Q: The target is a bacterial SnoaL-like domain-containing protein: MTDTSPKAVVLRAMNLFDGSRAGTDRYLGMFAESAVWEFAPTAESPRWSRVEGKEAARALYYRVYDQRHGVSSTVHEVVAEGDSVVVAYTYSGTVSADVPGFPAGSRRNFECVNLYKVRDGLIVRCVQYTGSPVLAEPAEKGLP

The starting nanobody, numbered sequentially along its chain, is: EVQLVESGGGLVQAGGSLRLSCVASGITIDGATMAWYRQPPGNERDWVATIRGGSTEYADSVKGRFTVSRDNAKNTLYLQMNSLEPEDTATYYCWDAYWDIWGQGTLVTVSS

The two are predicted to dock like this:
């Protein structure tokens, strides 16, 4: 790690994540061993969720992303102040089976915000706020 | 560890009943949107029932026969299946809408 500023650490981590197990391992390499993940309530999951430690986070990420295809993230904004970094981004993935509102093979977009805390060049806390998924438009047609 | 584990499947005579369970671990299902799907042999996975908070919805083919419910204290989703018919033969899967994860499935075979 050549640049250990909080913003640089978080941007490097975001670039490493790709939904694969190898990408997950590289992403988690940017975190402290005792790091904490928190997931804000949504309409689909109305309680806060908390994961403590890299091994628990690895298990969650493997479980969730092993079932997903075509994972991508597009960063829109990054704001840093002190040890805090906030990233606004769009997460997209392809559903593999028909689910309500999303036929198999369709793409879902999630508008997300992550708050990171960085200490000593490592991420110690990630808080994720996730919007409701929407059906992505087919690439050839663009927006409705 | 994050899991959804279905159980309660088996062989049952037409007209019989079964209750399926889906135990969640590593996540809470309190108020969450959860669903049951089924996959008949050689076919695609079909939607059966959804629960969101306290609200439920059912596929037309199971209305009046199946009931979805949950026990938040046990972190468990249920599917009560009554008046079973051979066409209900399938592997039944539990799904969490937010995490987009599935259980391993439990096989229900309804003999005529």
């Amino acid at each position: 790690m050549t640049d250990t500023s909080p913003k640089a650490v978080v941007l490097r981590a975001m670039n490493l994540f790709d939904g694969s197990r190898a990408g997950t391992d590289r992403y988690l390499g940017m975190f402290a061993e005792s790091a904490v993940w928190e997931f804000a309530p949504t309409a689909e999951s109305p309680r806060w969720s908390r994961v403590e430690g890299k091994e628990a986070a690895r298990a969650l990420y493997y479980r969730v992303y092993d079932q997903r295809h075509g994972v991508s993230s597009t960063v829109h904004e990054v704001v840093a102040e002190g040890d805090s970094v906030v990233v606004a981004y769009t997460y997209s993935g392809t559903v593999s089976a028909d689910v309500p509102g999303f036929p198999a093979g369709s793409r879902r977009n999630f508008e997300c915000v992550n708050l990171y805390k960085v200490r000593d060049g490592l991420i110690v806390r990630c808080v994720q706020y996730t919007g409701s998924p929407v059906l992505a438009e087919p690439a050839e047609k663009g927006l409705p | 560890e994050v899991q959804l584990v279905e159980s309660g499947g088996g062989l049952v005579q037409a007209g019989g009943s079964l209750r399926l369970s889906c135990v969640a671990s590593g996540i809470t299902i309190d108020g969450a949107t959860m669903a049951w799907y089924r996959q008949p042999p050689g076919n695609e996975r079909d939607w059966v029932a959804t629960i969101r908070g306290g609200s439920t919805e059912y596929a037309d083919s199971v209305k009046g026969r199946f009931t979805v419910s949950r026990d938040n204290a046990k972190n468990t989703l249920y599917l009560q299946m009554n008046s079973l018919e051979p066409e209900d033969t399938a592997t039944y899967y539990c799904w969490d809408a937010y995490w987009d994860i599935w259980g391993q499935g439990t096989l229900v075979t309804v003999s005529s």

A: The structures and binding effects that follow may be plausible, but all are computed, not measured.

Q: What happens with Thr50Ser, Tyr98Val and Trp99Tyr in the binder?

A: Predicted affinity falls sharply, and no reliable pose emerges. In CDR3, Tyr98 lay against the target's Thr42, Glu44, Ser45 and Thr130, and Trp99 against its hydrophobic Phe39, Leu60 and Val64. Thr50 in CDR2 hardly reached the target. Shrinking both aromatics may cost too much packing.

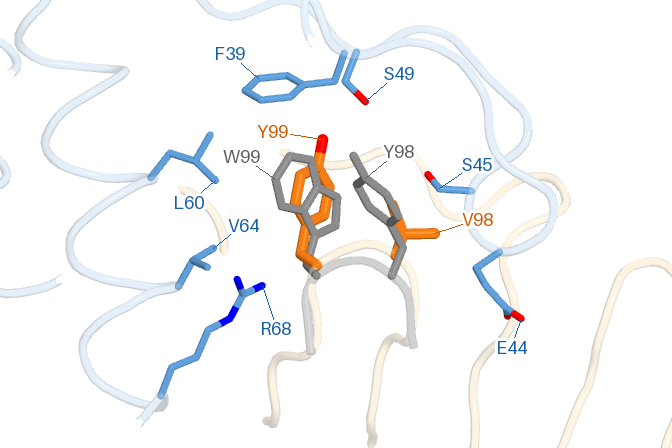
Trp99Tyr and Tyr98Val near target Phe39, Glu44 and Leu60, with old side chains gray, new ones orange and target residues blue. These views use one predicted model apiece and draw its polar contacts as dashes; only those that persist from model to model count as bonds in the text.

Q: And Ala97Gly with Tyr98Trp?

A: The modelled interface deteriorates badly, leaving no trustworthy pose. Binder Ala97 only grazed target Glu44 and Arg108. Tryptophan might crowd the tyrosine's space, or glycine might loosen CDR3; the pair cannot be separated here.

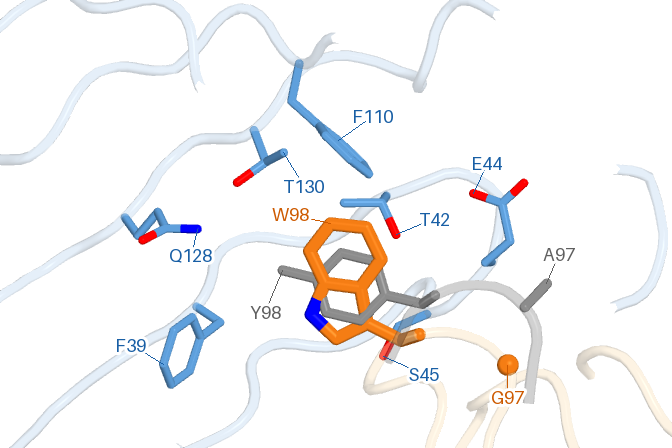
Tyr98Trp and Ala97Gly near target Thr42, Glu44 and Ser45.

Q: What about Thr33Ala with Tyr98Leu?

A: Computed binding goes far down, without a dependable pose. Thr33 in CDR1 packed against target Glu44 and hydrogen-bonded to it through both backbone and side chain. Alanine lacks the hydroxyl, so both substitutions may weaken the hold on that target loop.

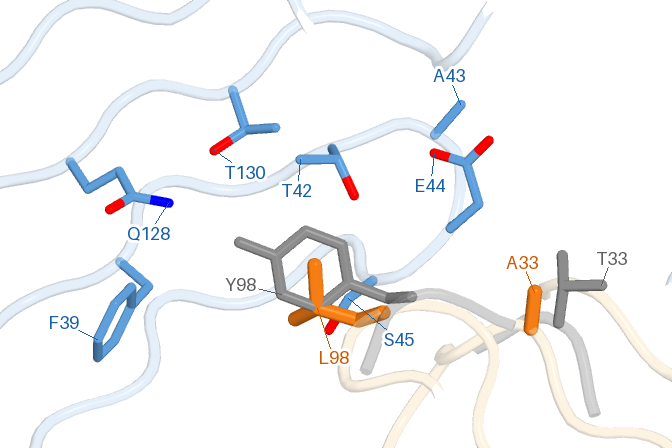
Tyr98Leu and Thr33Ala near target Glu44 and Ser45.

Q: How does Tyr98Ser fare alone?

A: It is computed to be highly unfavorable, with no convincing pose. Serine is probably too short to replace the ring's contacts with the target, despite keeping a hydroxyl.

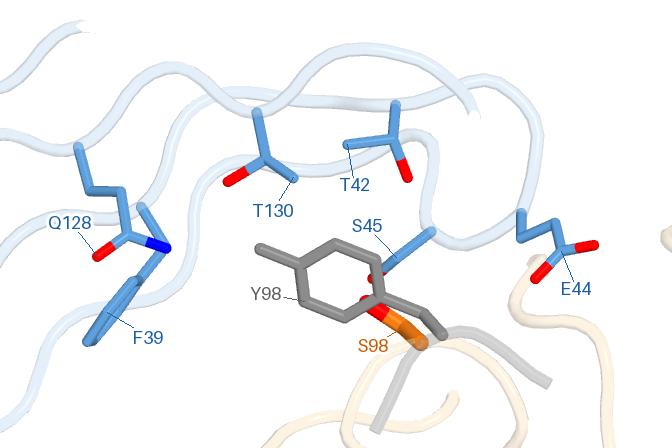
Tyr98Ser near target Thr42, Glu44, Ser45 and Thr130.

Q: What do Thr33Ala and Arg52Tyr do?

A: Predicted affinity is much lower, and the pose is uncertain. Arg52 in CDR2 formed a salt bridge with target Glu44. Removing its charge along with the Thr33 hydroxyl plausibly leaves that acid short of partners.

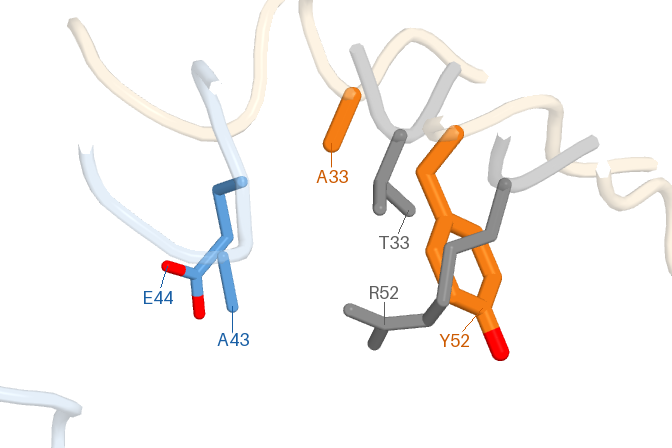
Thr33Ala and Arg52Tyr near target Ala43 and Glu44.

Q: Suppose the round combines Ala32Arg, Tyr98Val and Ile101Leu?

A: Predicted affinity is about level, so the starting design remains the reference. Arg32 in CDR1 only brushes the target, as alanine did, and Leu101 in CDR3 preserves packing on target Arg63 and Val64. Val98 keeps target Glu44 and Ser45 but loses Thr42 and Thr130, while binder Trp102 loses a backbone hydrogen bond to target Gln67. A ring at 98 is therefore dispensable in this combination, which casts suspicion on the first round's other substitutions.

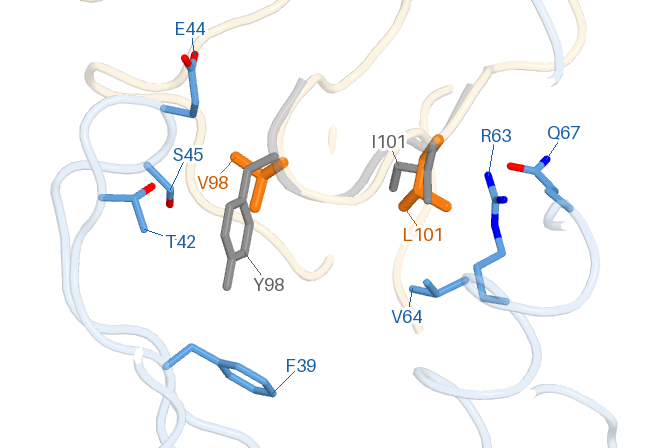
Tyr98Val and Ile101Leu near target Glu44, Ser45, Arg63 and Val64.

Q: What follows from Asp30Phe and Asp100Ser?

A: The modelled interface deteriorates severely, and no pose is credible. Asp30 in CDR1 formed a salt bridge with target Arg47, and Asp100 in CDR3 with target Arg108. Neither replacement offers these arginines a negative charge, though either could account for the result.

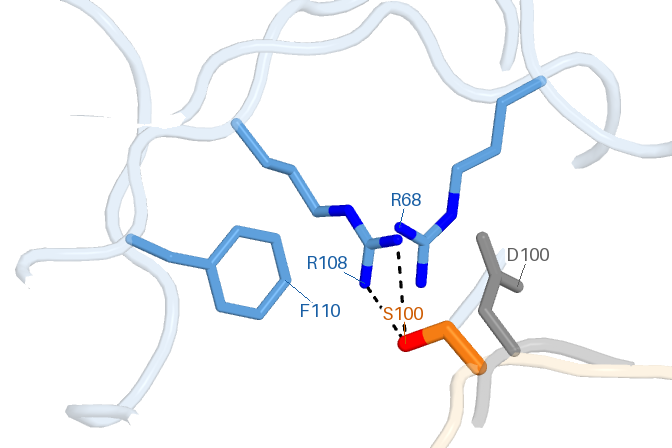
Asp100Ser near target Arg68, Arg108 and Phe110.

Q: And Ala32Ser with Glu57Lys?

A: Predicted affinity rises, and this becomes the reference. Where alanine merely skimmed the target loop, Ser32 hydrogen-bonds to its Arg47. Binder position 57 in CDR2 has no persistent contact before or after. The hydroxyl is the visible explanation, but the charge reversal could contribute.

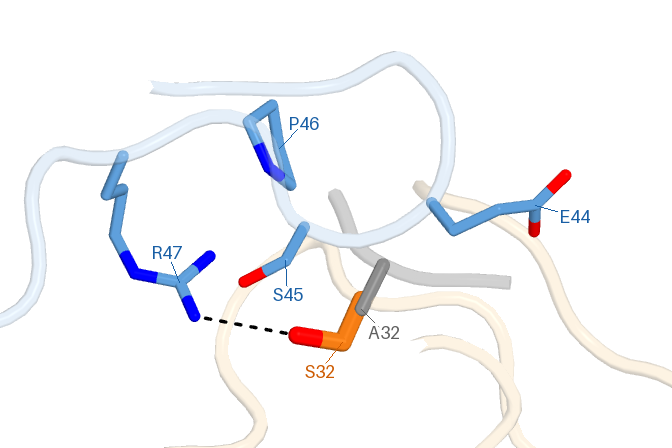
Ala32Ser near target Glu44, Ser45, Pro46 and Arg47.

Q: What does Tyr98Phe do?

A: Computed binding holds roughly steady, and the reference stays. Phenylalanine covers target Thr42, Glu44 and Ser45 as tyrosine does, and also reaches Thr130. The tyrosine hydroxyl appears to add little.

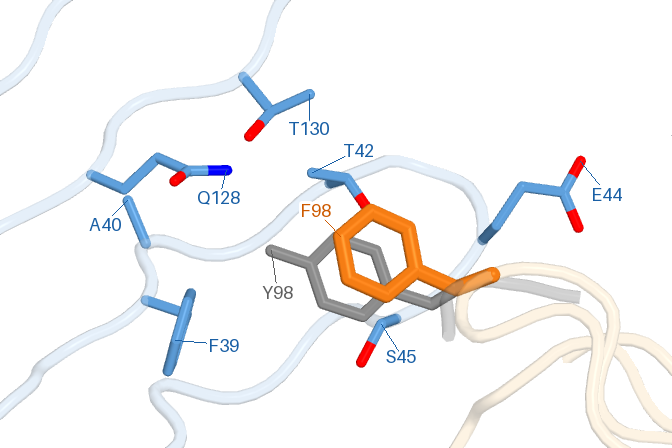
Tyr98Phe near target Thr42, Glu44, Ser45 and Thr130.

Q: How about Gly31Asn?

A: The modelled interface improves, and the substitution joins the reference. Glycine in CDR1 scarcely met target Pro46 and Arg47, whereas asparagine rests against Pro46. Having a side chain here probably supplies packing that glycine cannot.

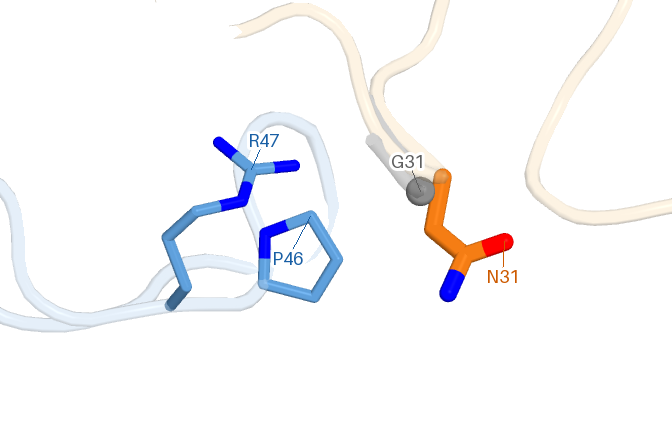
Gly31Asn near target Pro46 and Arg47.

Q: What comes of Ser32Asp with Trp99Gly?

A: Predicted affinity falls steeply, with no reliable pose. Glycine removes the ring covering target Phe39, Leu60 and Val64, a likely cause. Aspartate also replaces the serine bonded to target Arg47, so its own effect is unknown.

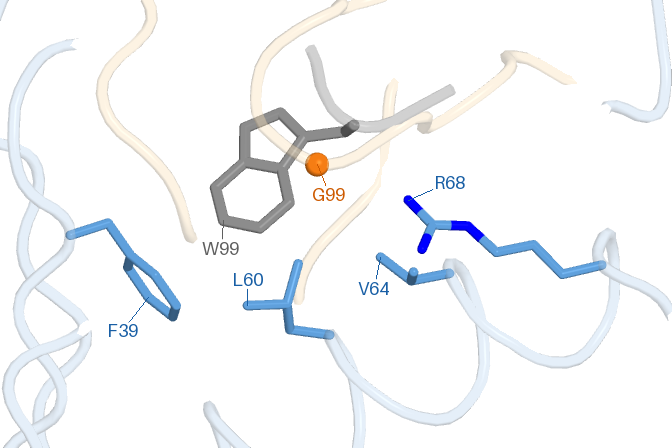
Trp99Gly near target Phe39, Leu60, Val64 and Arg68.

Q: And Ile29Leu, Thr33Leu and Tyr98His together?

A: The set is computed to be strongly unfavorable. Binder position 29 in CDR1 loses its faint contact with target Arg47. Leu33 retains packing and the backbone bond to target Glu44, but loses the side-chain hydrogen bond. His98 packs against target Ser45 alone, giving up Thr42 and Glu44. Together these may loosen the grip on the loop.

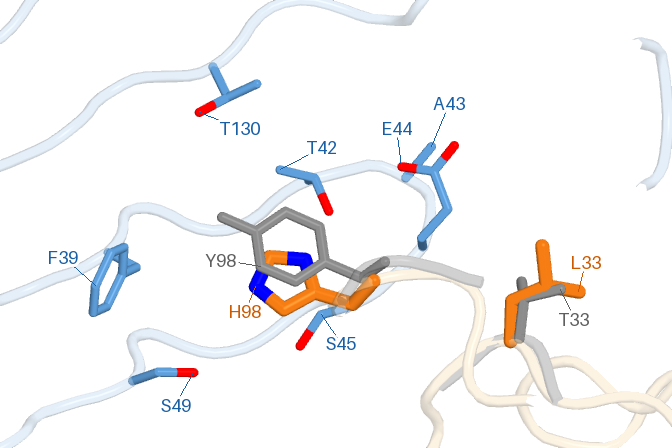
Tyr98His and Thr33Leu near target Thr42, Glu44 and Ser45.

Q: What about Tyr98Gln with Asp100Glu?

A: Computed binding goes up, and both enter the reference. Gln98 trades some ring packing for hydrogen bonds to target Ser45 and Ser49. Glu100 keeps the salt bridges that aspartate was making with target Arg68 and Arg108, adding packing on Val99 and a backbone hydrogen bond to Gln67. The binder's framework gains contacts with target Asp98 and Pro100, while its Thr28 and Asp30 lose backbone bonds to target Arg47. Long polar side chains seem to suit both sites, though neither earns the credit alone.

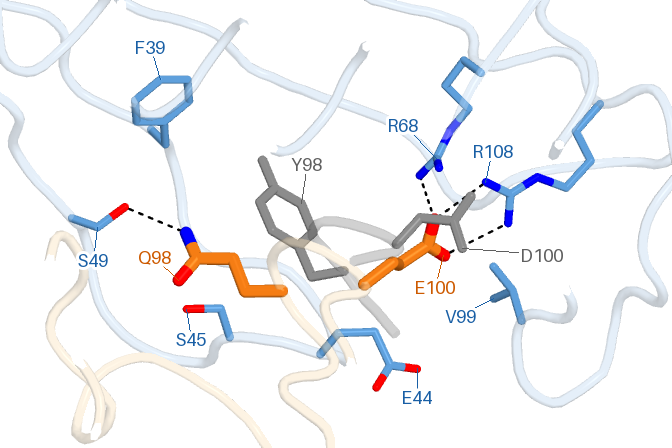
Tyr98Gln and Asp100Glu near target Ser45, Ser49, Arg68 and Arg108.

Q: How do Thr33Pro, Arg52Thr and Gln98Asp fare?

A: Predicted affinity is far lower, and no pose is dependable. Proline lacks the backbone NH that could bond to target Glu44. Threonine is much shorter than Arg52, which reached the backbone of target Ala43. Aspartate lacks glutamine's reach and brings negative charge near Glu44. Any of these could matter.

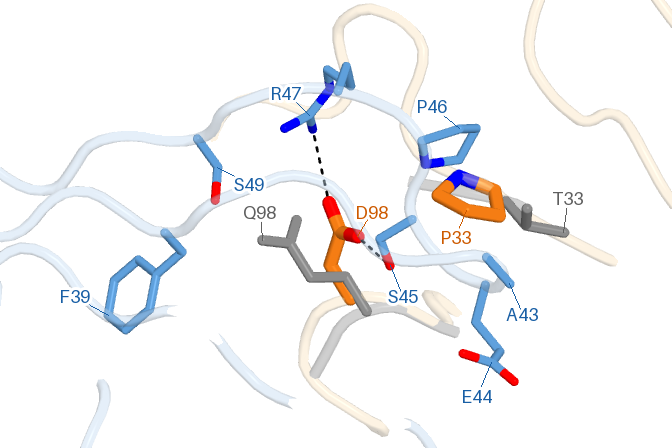
Thr33Pro and Gln98Asp near target Glu44, Ser45 and Ser49.

Q: What does Asp30Gly do alone?

A: Predicted affinity is essentially unchanged, and the reference keeps aspartate. In this design Asp30 only grazes target Arg47, so glycine, with no lasting contact, apparently gives up little.

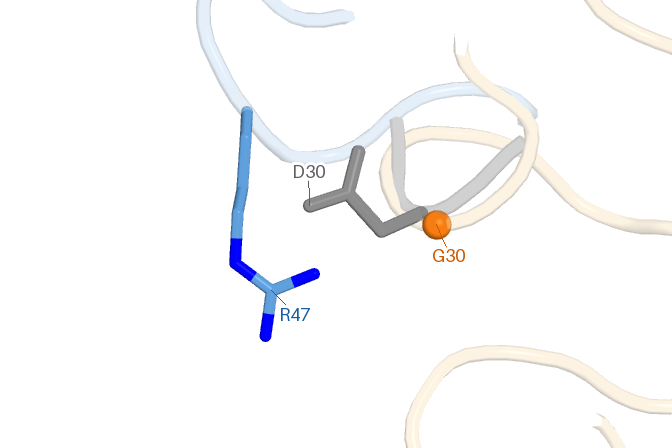
Asp30Gly near target Arg47.

Q: And Asn31Lys, Thr33Arg and Ala97Gly?

A: The modelled interface improves, making this the reference. Lys31 exchanges asparagine's backbone hydrogen bond to target Ser45 for packing on Pro46 and Arg47. Arg33 keeps the packing and backbone pairing with target Glu44 and adds a salt bridge, while Gly97 eases away from that residue. Binder Thr28 and Asp30 regain their backbone bonds to target Arg47, and binder Ser32 gains a hydrogen bond to target Ser45. Charge pairing with Glu44 is an attractive explanation, but it is not isolated.

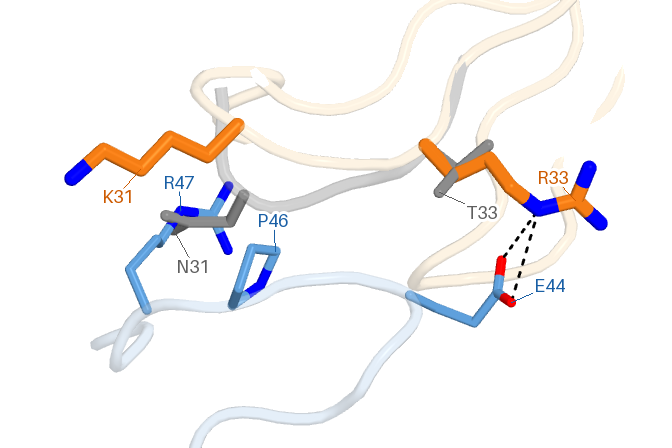
Asn31Lys and Thr33Arg near target Glu44, Pro46 and Arg47, with the earlier binder laid onto the new pose.

Q: What happens with Trp95Met, Trp99Gln and Ile101Glu?

A: Computed binding goes down heavily, with no credible pose. These CDR3 residues all supplied packing: Trp95 on target Pro100, Trp99 on Phe39, Leu60 and Val64, and Ile101 on Arg63. Smaller or more polar replacements probably cover those surfaces poorly.

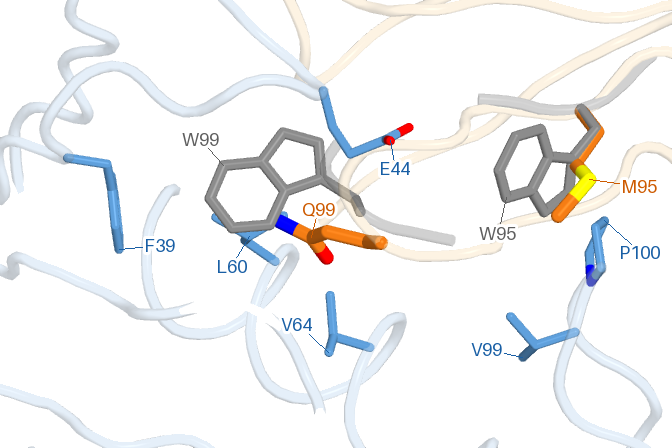
Trp99Gln and Trp95Met near target Phe39, Leu60, Val64 and Pro100.

Q: Which design comes out best overall?

A: The one carrying Gly31Lys, Ala32Ser, Thr33Arg, Glu57Lys, Ala97Gly, Tyr98Gln and Asp100Glu. Its predicted affinity is far higher than the starting design's, and its interface is modelled with confidence: EVQLVESGGGLVQAGGSLRLSCVASGITIDKSRMAWYRQPPGNERDWVATIRGGSTKYADSVKGRFTVSRDNAKNTLYLQMNSLEPEDTATYYCWDGQWEIWGQGTLVTVSS

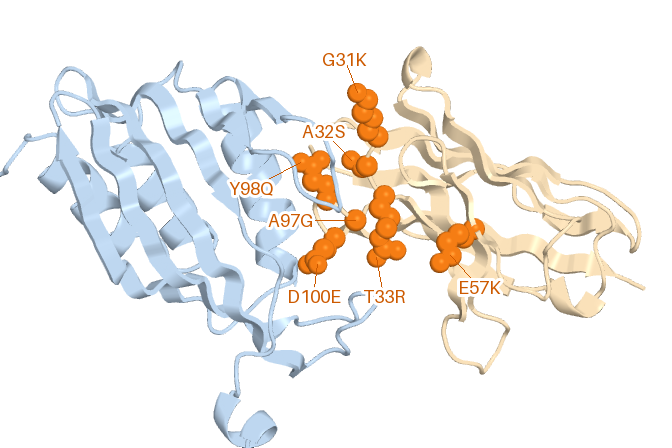
The final complex, with the target pale blue, the binder pale orange and side chains that differ from the start as orange spheres.

Q: What does this target want from a binder?

A: The predictions favor a close, largely polar grip on the target loop from Ala43 to Arg47. Arginines at binder positions 33 and 52 pair with its Glu44, a side chain at 31 packs on its Pro46, and a small hydrogen-bonding residue at 32 meets its Ser45 and Arg47. At binder position 98, glutamine bonds to this loop and to target Ser49. Tyrosine and phenylalanine are accommodated too, as is valine in one combination, but serine is strongly disfavored.

They also favor tryptophan at binder position 99 over the target's Phe39, Leu60 and Val64, and an acid at 100 between its Arg68 and Arg108. Binder Trp95 and the framework's Tyr37 and Trp102 cover target Pro100, and an aliphatic residue at binder position 101 rests on target Arg63.

The predictions argue against shrinking binder Trp99, removing the charge at 52 or 100, or putting alanine, leucine or proline at 33, although each of those warnings comes from combined substitutions.